# Varying a minibinder against Roseobacter FliJ

The target was FliJ from Roseobacter, a helical protein of the bacterial flagellar export machinery. The binding site spanned two helices, one near each end of the chain, where a hydrophobic patch was bordered by polar and charged side chains.

Target sequence: MSKQQLQTIQQVFELKFKKKQGAFLAVLQQEQQLRAQLKKLDTQLRNSQMDQHQNMQAIGADVIWQSWVERSKKSLNLELAQVLAQKETLLVNVKKDYGRLLVSRELYSTLKNTERTQTQARLLAAAIKGS

Starting minibinder, 94 residues: STKAQARGLFSFLEDLVETIHKLRAEIANEGSKKDLKAKKKLLRDALGGMAVILKIFLAKRAEALRYGKGADRLTPADIVRFQDVERRVRATLS

Co-folded model of the target and the binder:
């Protein structure tokens, strides 16, 4: 039996897992960027409300600004929802591929231990026969 | 359990067959002579590995069929899908 062939199977699933792990980390970065943008809008809205510019109120600009912030938040939250759905799907697939990697390592380890045990039994049998 | 080990190997072989189909498709579309040679070597080794894993799976299936009792007995659905994956693996190896 070929340990090299099972080691190649481990390498195949390790590469699959690493690729999906990379995709998952990219989605985590995307999520963090969207959450940071939402936090920035909240901070800008609070600062704007505290600073209440008289000229903006006189021409209705404060209402336009607040509407823009709410539309921007709505758009970012929709994008975030899409990213969170992608994240959930990728997490399931990452866990699956990690499980496959663990199985491939177990199969290799089992083969290796079986060959060692068979070699030890053959060596013991040869020693008994020669003595 | 032997039933759980056989079911785990069944799922592993399903994914491996799909992985090999994808690798064959990549080889069919590969333009680089260097990359093509490397992918063909990977395919040969992966097919050999799948053959080894098939043998382990068949041994676990036989053990589960012979010694499975009560809740550890293979279901009729297991027997059908295990036969199907063996057929697909052998077709992939041929």

The binder met this site with two helices of its own. Helix 1 lay against target Ile9, Phe13, Val103 and Leu107 and reached the basic residues Lys16 and Arg100, while helix 2 faced target Leu6, Thr8, Ile9 and Leu107. Each design added one mutation to the current lead, the best sequence up to that point, and was compared with it. All structures and effects on binding described here were computed, and none was measured in an experiment.

## p.Val52Ile

Binder Val52, on helix 2, rested against target Leu6. Lengthening it to isoleucine gave a better predicted binder, which became the current lead. Ile52 kept that contact and also reached target Ser2 and Gln5. The extra carbon may have improved the local fit, although the added contacts need not have caused the gain.

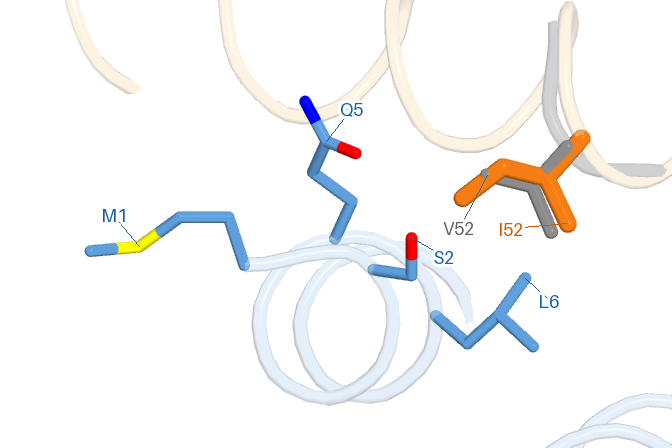
The p.Val52Ile mutation, with the old side chain in gray, the new one in orange, and target Met1, Ser2, Gln5 and Leu6 in blue. These views use one predicted model apiece and draw its polar contacts as dashes; a bond that most other predictions lack is treated as absent in the text.

## p.Leu42Ser

Serine replaced binder Leu42, a helix 2 residue that only grazed target Thr8 and Val12. The predicted effect was strongly negative, and leucine stayed. The variant could not be placed reliably on the target. Such light contacts hardly explain the loss, but leucine may have supported the binder's own helical packing in a way that a small polar residue could not.

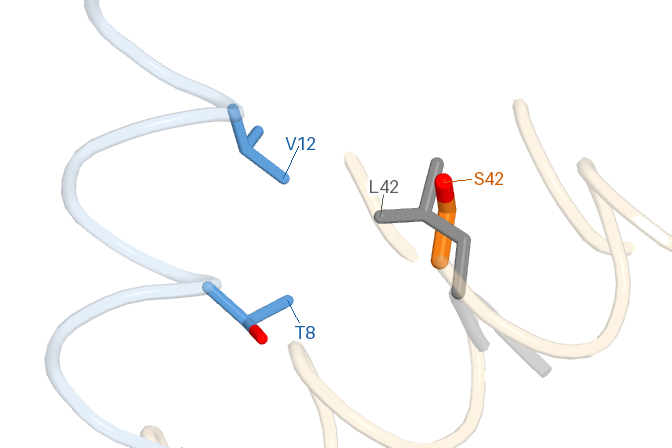
The p.Leu42Ser variant superposed on the earlier design's pose, beside target Thr8 and Val12.

## p.Ala46Tyr

One turn along helix 2, Ala46 made faint contact with target Thr8 and Ile9. With tyrosine there, the design underperformed badly in silico and was set aside. No dependable model of the complex emerged. A lightly touching alanine does not always mark spare room, and the aromatic ring probably crowded the target helix.

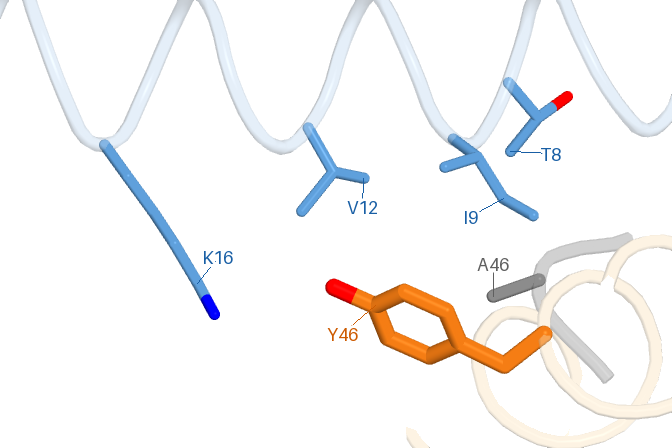
Position 46 in p.Ala46Tyr, shown with target Thr8, Ile9, Val12 and Lys16.

## p.Gly48Thr

Binder Gly48, also on helix 2, lay just within reach of target Gln5. Threonine was predicted to diminish binding greatly, so glycine was retained. The binding geometry became uncertain, perhaps because a branched side chain did not fit where there had been only a hydrogen.

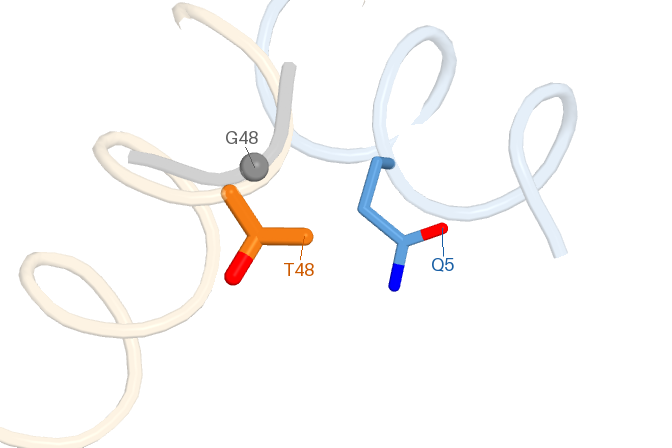
A close view of p.Gly48Thr and target Gln5.

## p.Ile53Gln

From helix 2, Ile53 bridged both target helices by touching Leu6, Ile9 and Leu107. The glutamine design was a far poorer predicted binder and went no further. It yielded no trustworthy pose. An amide needs hydrogen-bond partners, which these aliphatic target side chains could not offer, so burying it was probably costly.

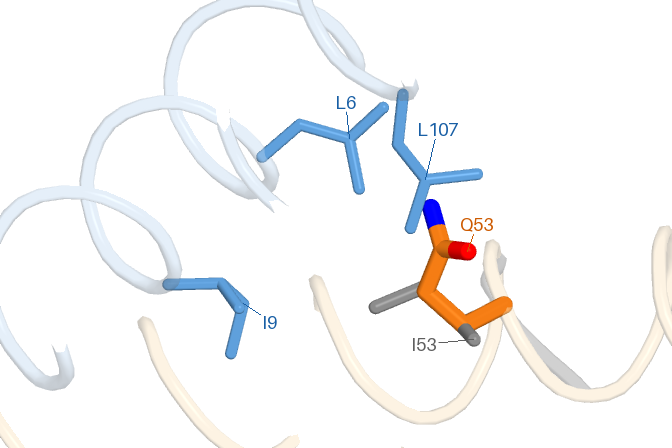
The p.Ile53Gln variant overlaid on the earlier design's pose, with target Leu6, Ile9 and Leu107.

## p.Asp45Leu

Binder Asp45, on helix 2, sat against target Thr8 and was exchanged for leucine, similar in shape but nonpolar. Predicted binding fell sharply, and the current lead kept aspartate. The complex was too uncertain for contacts to be read. The position may prefer a compact polar group that can interact with water or the threonine hydroxyl.

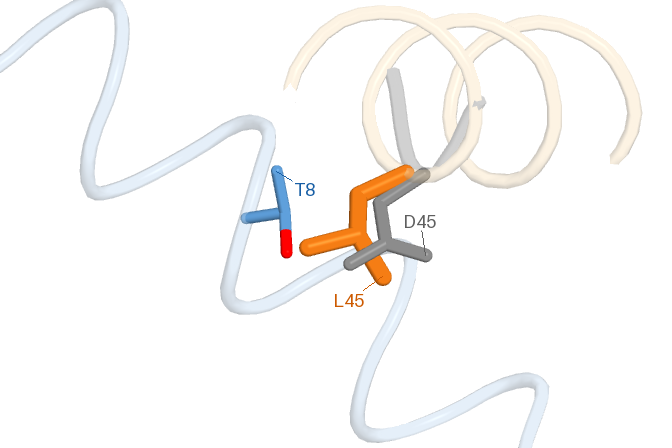
Target Thr8 next to the binder's p.Asp45Leu mutation.

## p.Thr19Trp

On helix 1, binder Thr19 formed a hydrogen bond with target Lys16. The design with tryptophan here outperformed the current lead in silico and took its place. The hydrogen bond was gone, and Trp19 instead lay against target Val12 and Lys16. Covering nonpolar surface with the broad indole ring was plausibly worth more than a hydrogen bond that had to compete with water.

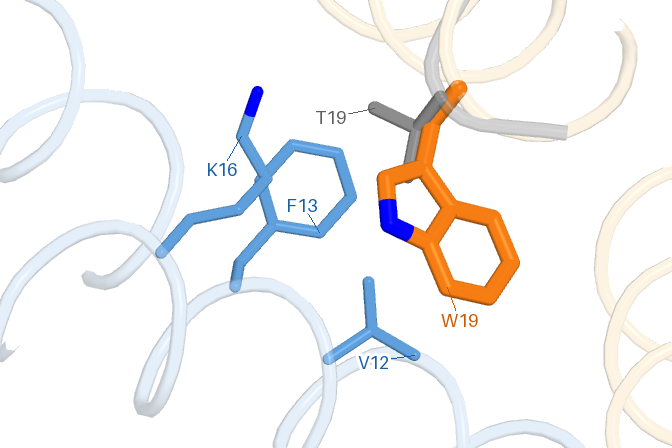
The p.Thr19Trp mutation alongside target Val12, Phe13 and Lys16.

## p.Phe12Val

Binder Phe12, on helix 1, spread across target Ile9, Phe13, Arg100, Val103 and Ser104. Substituting the smaller valine was predicted to boost binding, and the mutation joined Ile52 and Trp19 in the current lead.

The new valine touched only target Phe13, Arg100 and Val103, but its neighbors changed too. Binder Ser11 gained a hydrogen bond to target Arg100, and binder Asp15 gained a salt bridge to target Lys16 while losing one to Lys96. A less bulky, still hydrophobic residue may have let helix 1 settle into a better position for these polar interactions.

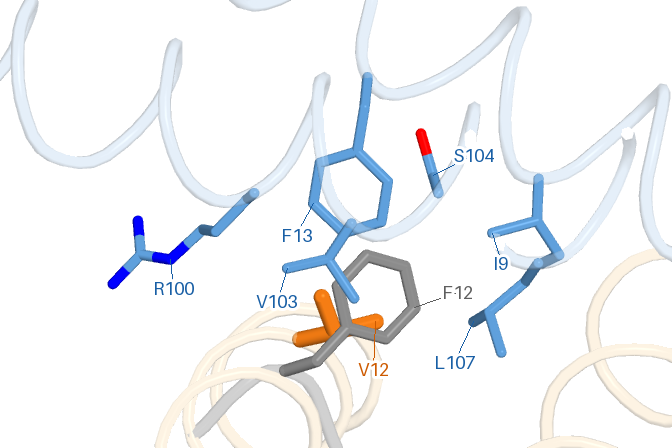
The p.Phe12Val mutation among target Ile9, Phe13, Arg100, Val103, Ser104 and Leu107.

## p.Asp45Ser

Binder Asp45, still against target Thr8, was next changed to serine. The predicted effect was neutral, and aspartate remained. Ser45 preserved the contact and added a hydrogen bond to Thr8. Taken with the leucine design, this suggested that a small polar side chain mattered more here than a negative charge.

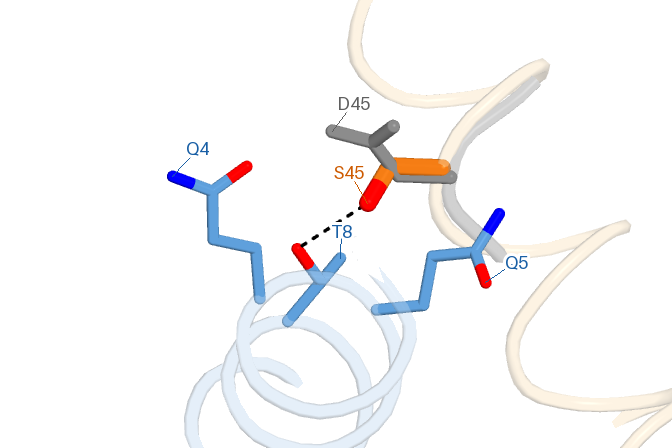
Position 45 in p.Asp45Ser, with target Gln4, Gln5 and Thr8.

## p.Leu16Phe

In the current lead, Leu16 of helix 1 leaned on target Ile9. Phenylalanine made the design a much poorer predicted binder, and it was dropped. No reliable bound arrangement was found. Since both residues are hydrophobic, the likely difficulty was shape, with a rigid ring unable to fit the space that leucine occupied.

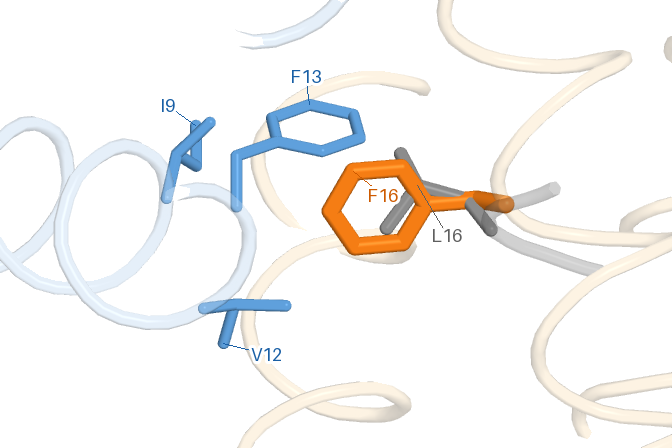
A close view of p.Leu16Phe with target Ile9, Val12 and Phe13.

## p.Leu23Val

Farther along helix 1, Leu23 had no consistent contact with the target. Shortening it to valine left predicted binding about the same, and the change was not kept. Val23 also made no lasting contact, as might be expected of a conservative swap outside the interface.

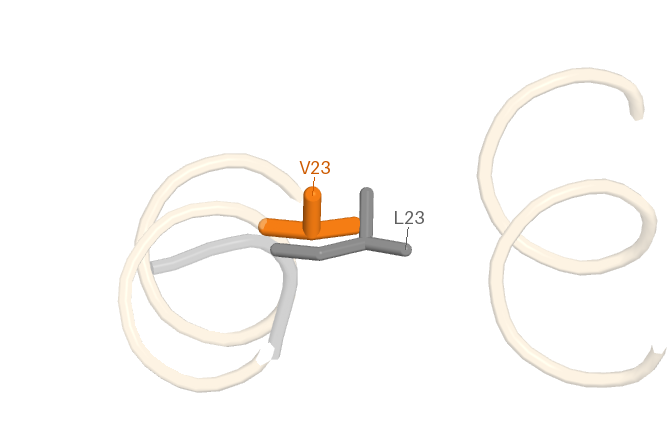
The p.Leu23Val mutation, with no target residue near enough to draw.

## p.Gly8Ile

Binder Gly8, on helix 1, brushed target Val103. The isoleucine design underperformed in silico, leaving the current lead in place. Ile8 did make fuller contact with Val103, so the contacts alone did not explain the decline. Branching close to the backbone may have been awkward in this spot.

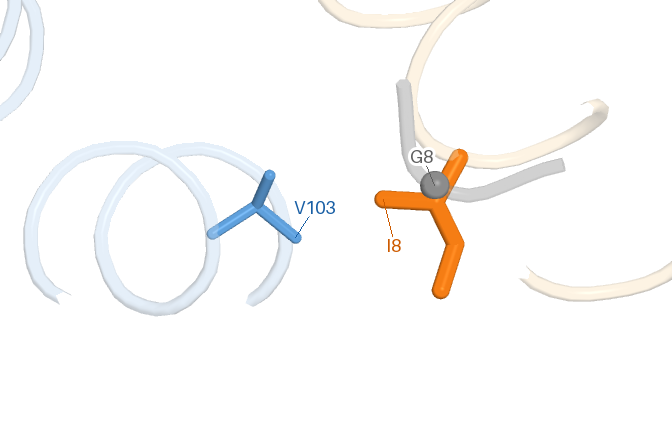
Target Val103 beside the binder's p.Gly8Ile mutation.

## p.Val12Ala

The binder's Val12, which touched target Phe13, Arg100 and Val103, was trimmed to alanine. The predicted effect was large and negative, so valine stayed. The model no longer settled on a credible pose. Shrinking this residue evidently had a limit, and a lone methyl group probably left the hydrophobic patch underfilled.

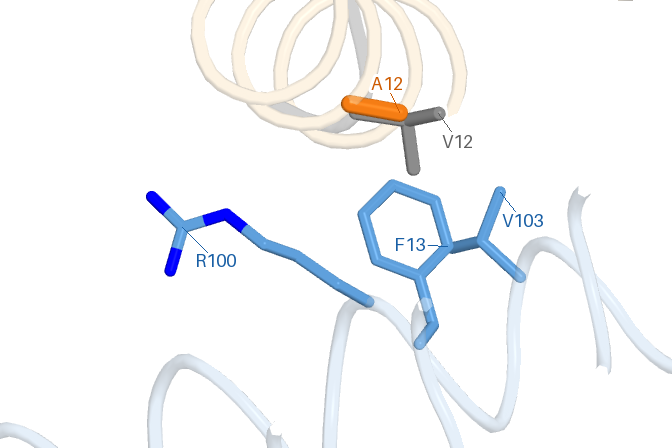
The p.Val12Ala mutation with target Phe13, Arg100 and Val103.

## p.Ala25Glu

Glutamate replaced binder Ala25, a helix 1 residue with no persistent target contact. The design performed on a par with the current lead in silico and was not adopted. Glu25 found no steady partner on the target either, and its charge was presumably accommodated by solvent.

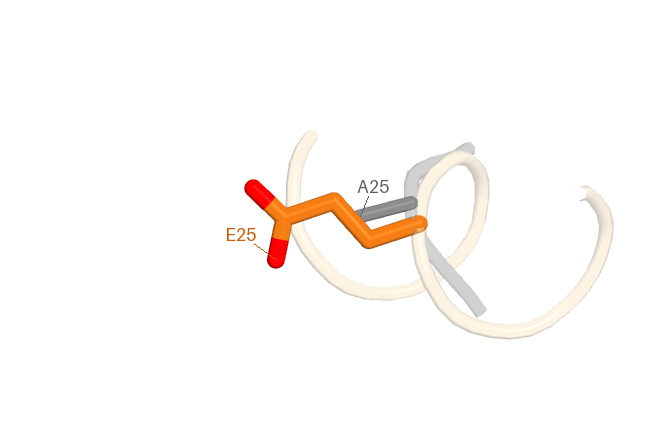
Position 25 in p.Ala25Glu, too far from the target for any of its residues to appear.

## p.Ile52Thr

At this stage, binder Ile52 on helix 2 contacted target Ser2 and Leu6. Threonine made little difference to predicted binding, and isoleucine was carried forward. Thr52 touched only Leu6, as the original valine had. The contacts therefore did not explain why isoleucine beat valine yet tied with threonine, although the comparisons were made in different sequence backgrounds.

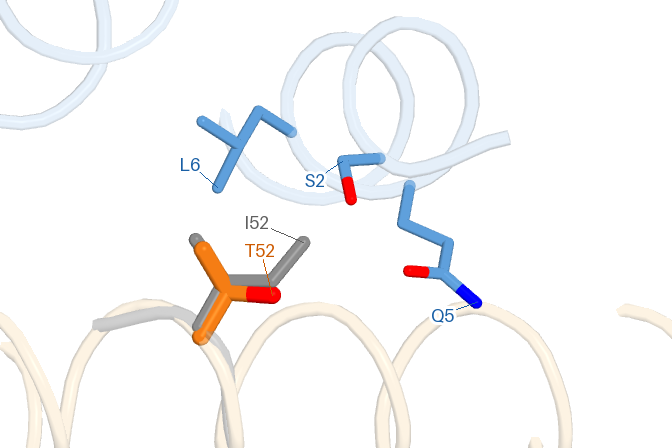
The p.Ile52Thr mutation near target Ser2, Gln5 and Leu6.

## p.Leu16Gln

Binder Leu16, the helix 1 partner of target Ile9, was changed to glutamine. This was predicted to diminish binding severely, and leucine was retained. The variant's placement on the target was unresolved. A polar amide likely suited the isoleucine poorly, and together with the phenylalanine result this pointed to a need for both nonpolar character and a particular shape.

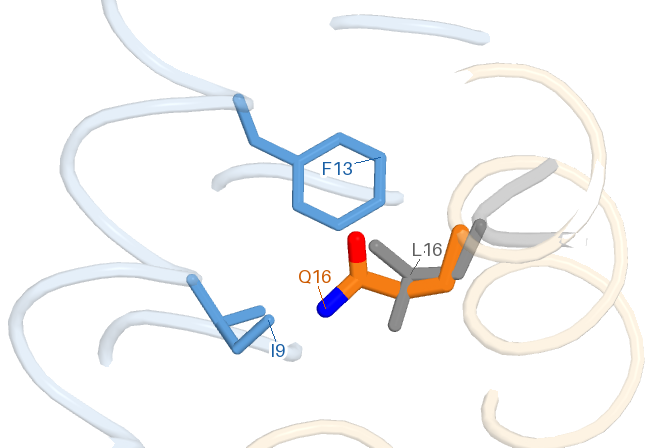
The p.Leu16Gln variant aligned to the earlier design's pose, with target Ile9 and Phe13.

## p.Gly8Gln

Glutamine was also placed at binder Gly8, which had only marginal contact with target Val103. The result was neither a better nor a poorer predicted binder, so glycine stayed. Gln8 rested on Val103, and binder Trp19 regained a contact with target Lys16 that had lapsed in the current lead. Being flexible and unbranched near the backbone, glutamine may have fitted more easily than isoleucine, but the added contacts brought no clear benefit.

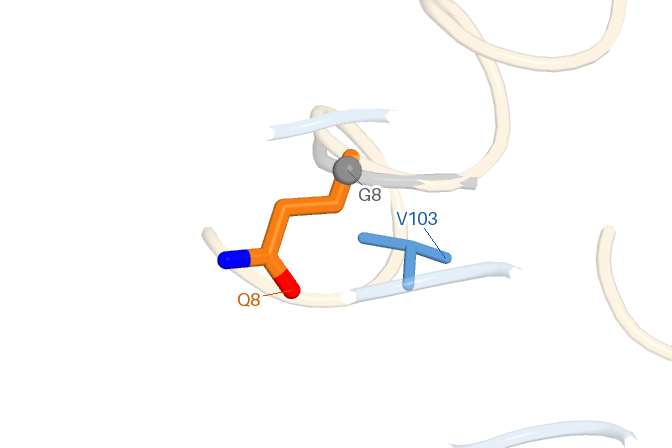
A close view of p.Gly8Gln and target Val103.

## p.Val12Asp

Aspartate replaced the binder's Val12, bringing a negative charge to a position that touched target Phe13, Arg100 and Val103. The design underperformed by a wide margin in silico and was discarded. No convincing complex was obtained. Although a salt bridge to Arg100 was conceivable, stripping water from a carboxylate beside Phe13 and Val103 probably cost more than it could repay.

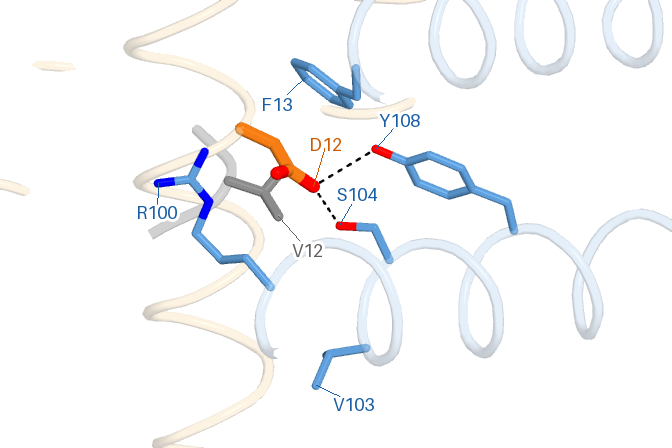
The p.Val12Asp mutation among target Phe13, Arg100, Val103, Ser104 and Tyr108.

## p.Val12Glu

The same binder valine, set against target Phe13, Arg100 and Val103, was changed to glutamate, one carbon longer than aspartate. The predicted effect was strongly negative, and the current lead stood. Again the pose was uncertain. Extra reach did not rescue the acid, supporting the inference that this position needed a nonpolar side chain.

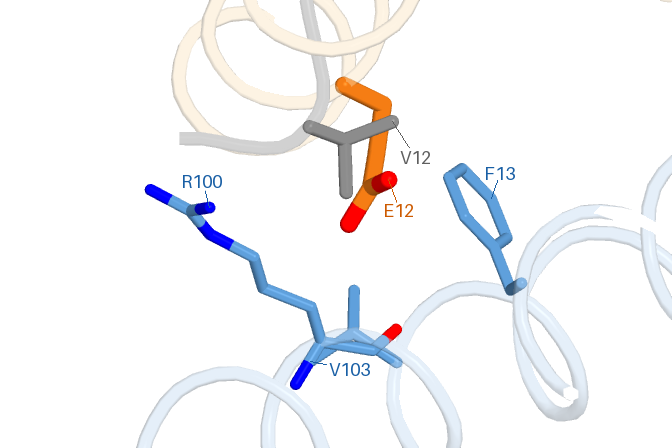
Position 12 in p.Val12Glu, with target Phe13, Arg100 and Val103.

## The design with p.Phe12Val, p.Thr19Trp and p.Val52Ile

The best design overall carried these three mutations. It was a far better predicted binder than the starting sequence, and its interface was modelled with confidence.

Final sequence: STKAQARGLFSVLEDLVEWIHKLRAEIANEGSKKDLKAKKKLLRDALGGMAIILKIFLAKRAEALRYGKGADRLTPADIVRFQDVERRVRATLS

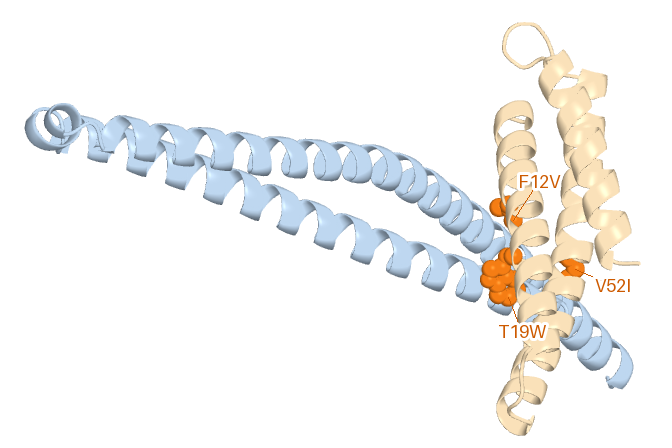
The whole final complex, with the target in pale blue, the binder in pale orange, and the side chains that differ from the start as orange spheres.

## What FliJ wants from a binder

The predictions favored a closely fitted aliphatic center: valine at binder position 12 against target Phe13, Arg100 and Val103, leucine at 16 against target Ile9, and isoleucine at 53 across target Leu6, Ile9 and Leu107. Binder Leu9 and Ile56 also covered target Leu107, but were not varied.

Around that center, they favored tryptophan at binder position 19 over target Val12, and a small polar residue, aspartate or serine, at 45 beside target Thr8. At 52, next to target Leu6, isoleucine was preferred to valine, and threonine later did about as well as isoleucine. In the final model, binder Asp15 paired with target Lys16 and Arg100 despite lying near target Asp97, and binder Ser11 hydrogen-bonded to Arg100, although neither binder residue was tested by mutation.

The predictions disfavored acids or alanine at binder position 12, phenylalanine at 12 or 16, and glutamine at 16 or 53. They also argued against isoleucine at 8, leucine at 45, tyrosine at 46, threonine at 48 and serine in place of Leu42. Several of these positions scarcely touched the target, so light contact was no sign that a residue could be changed freely.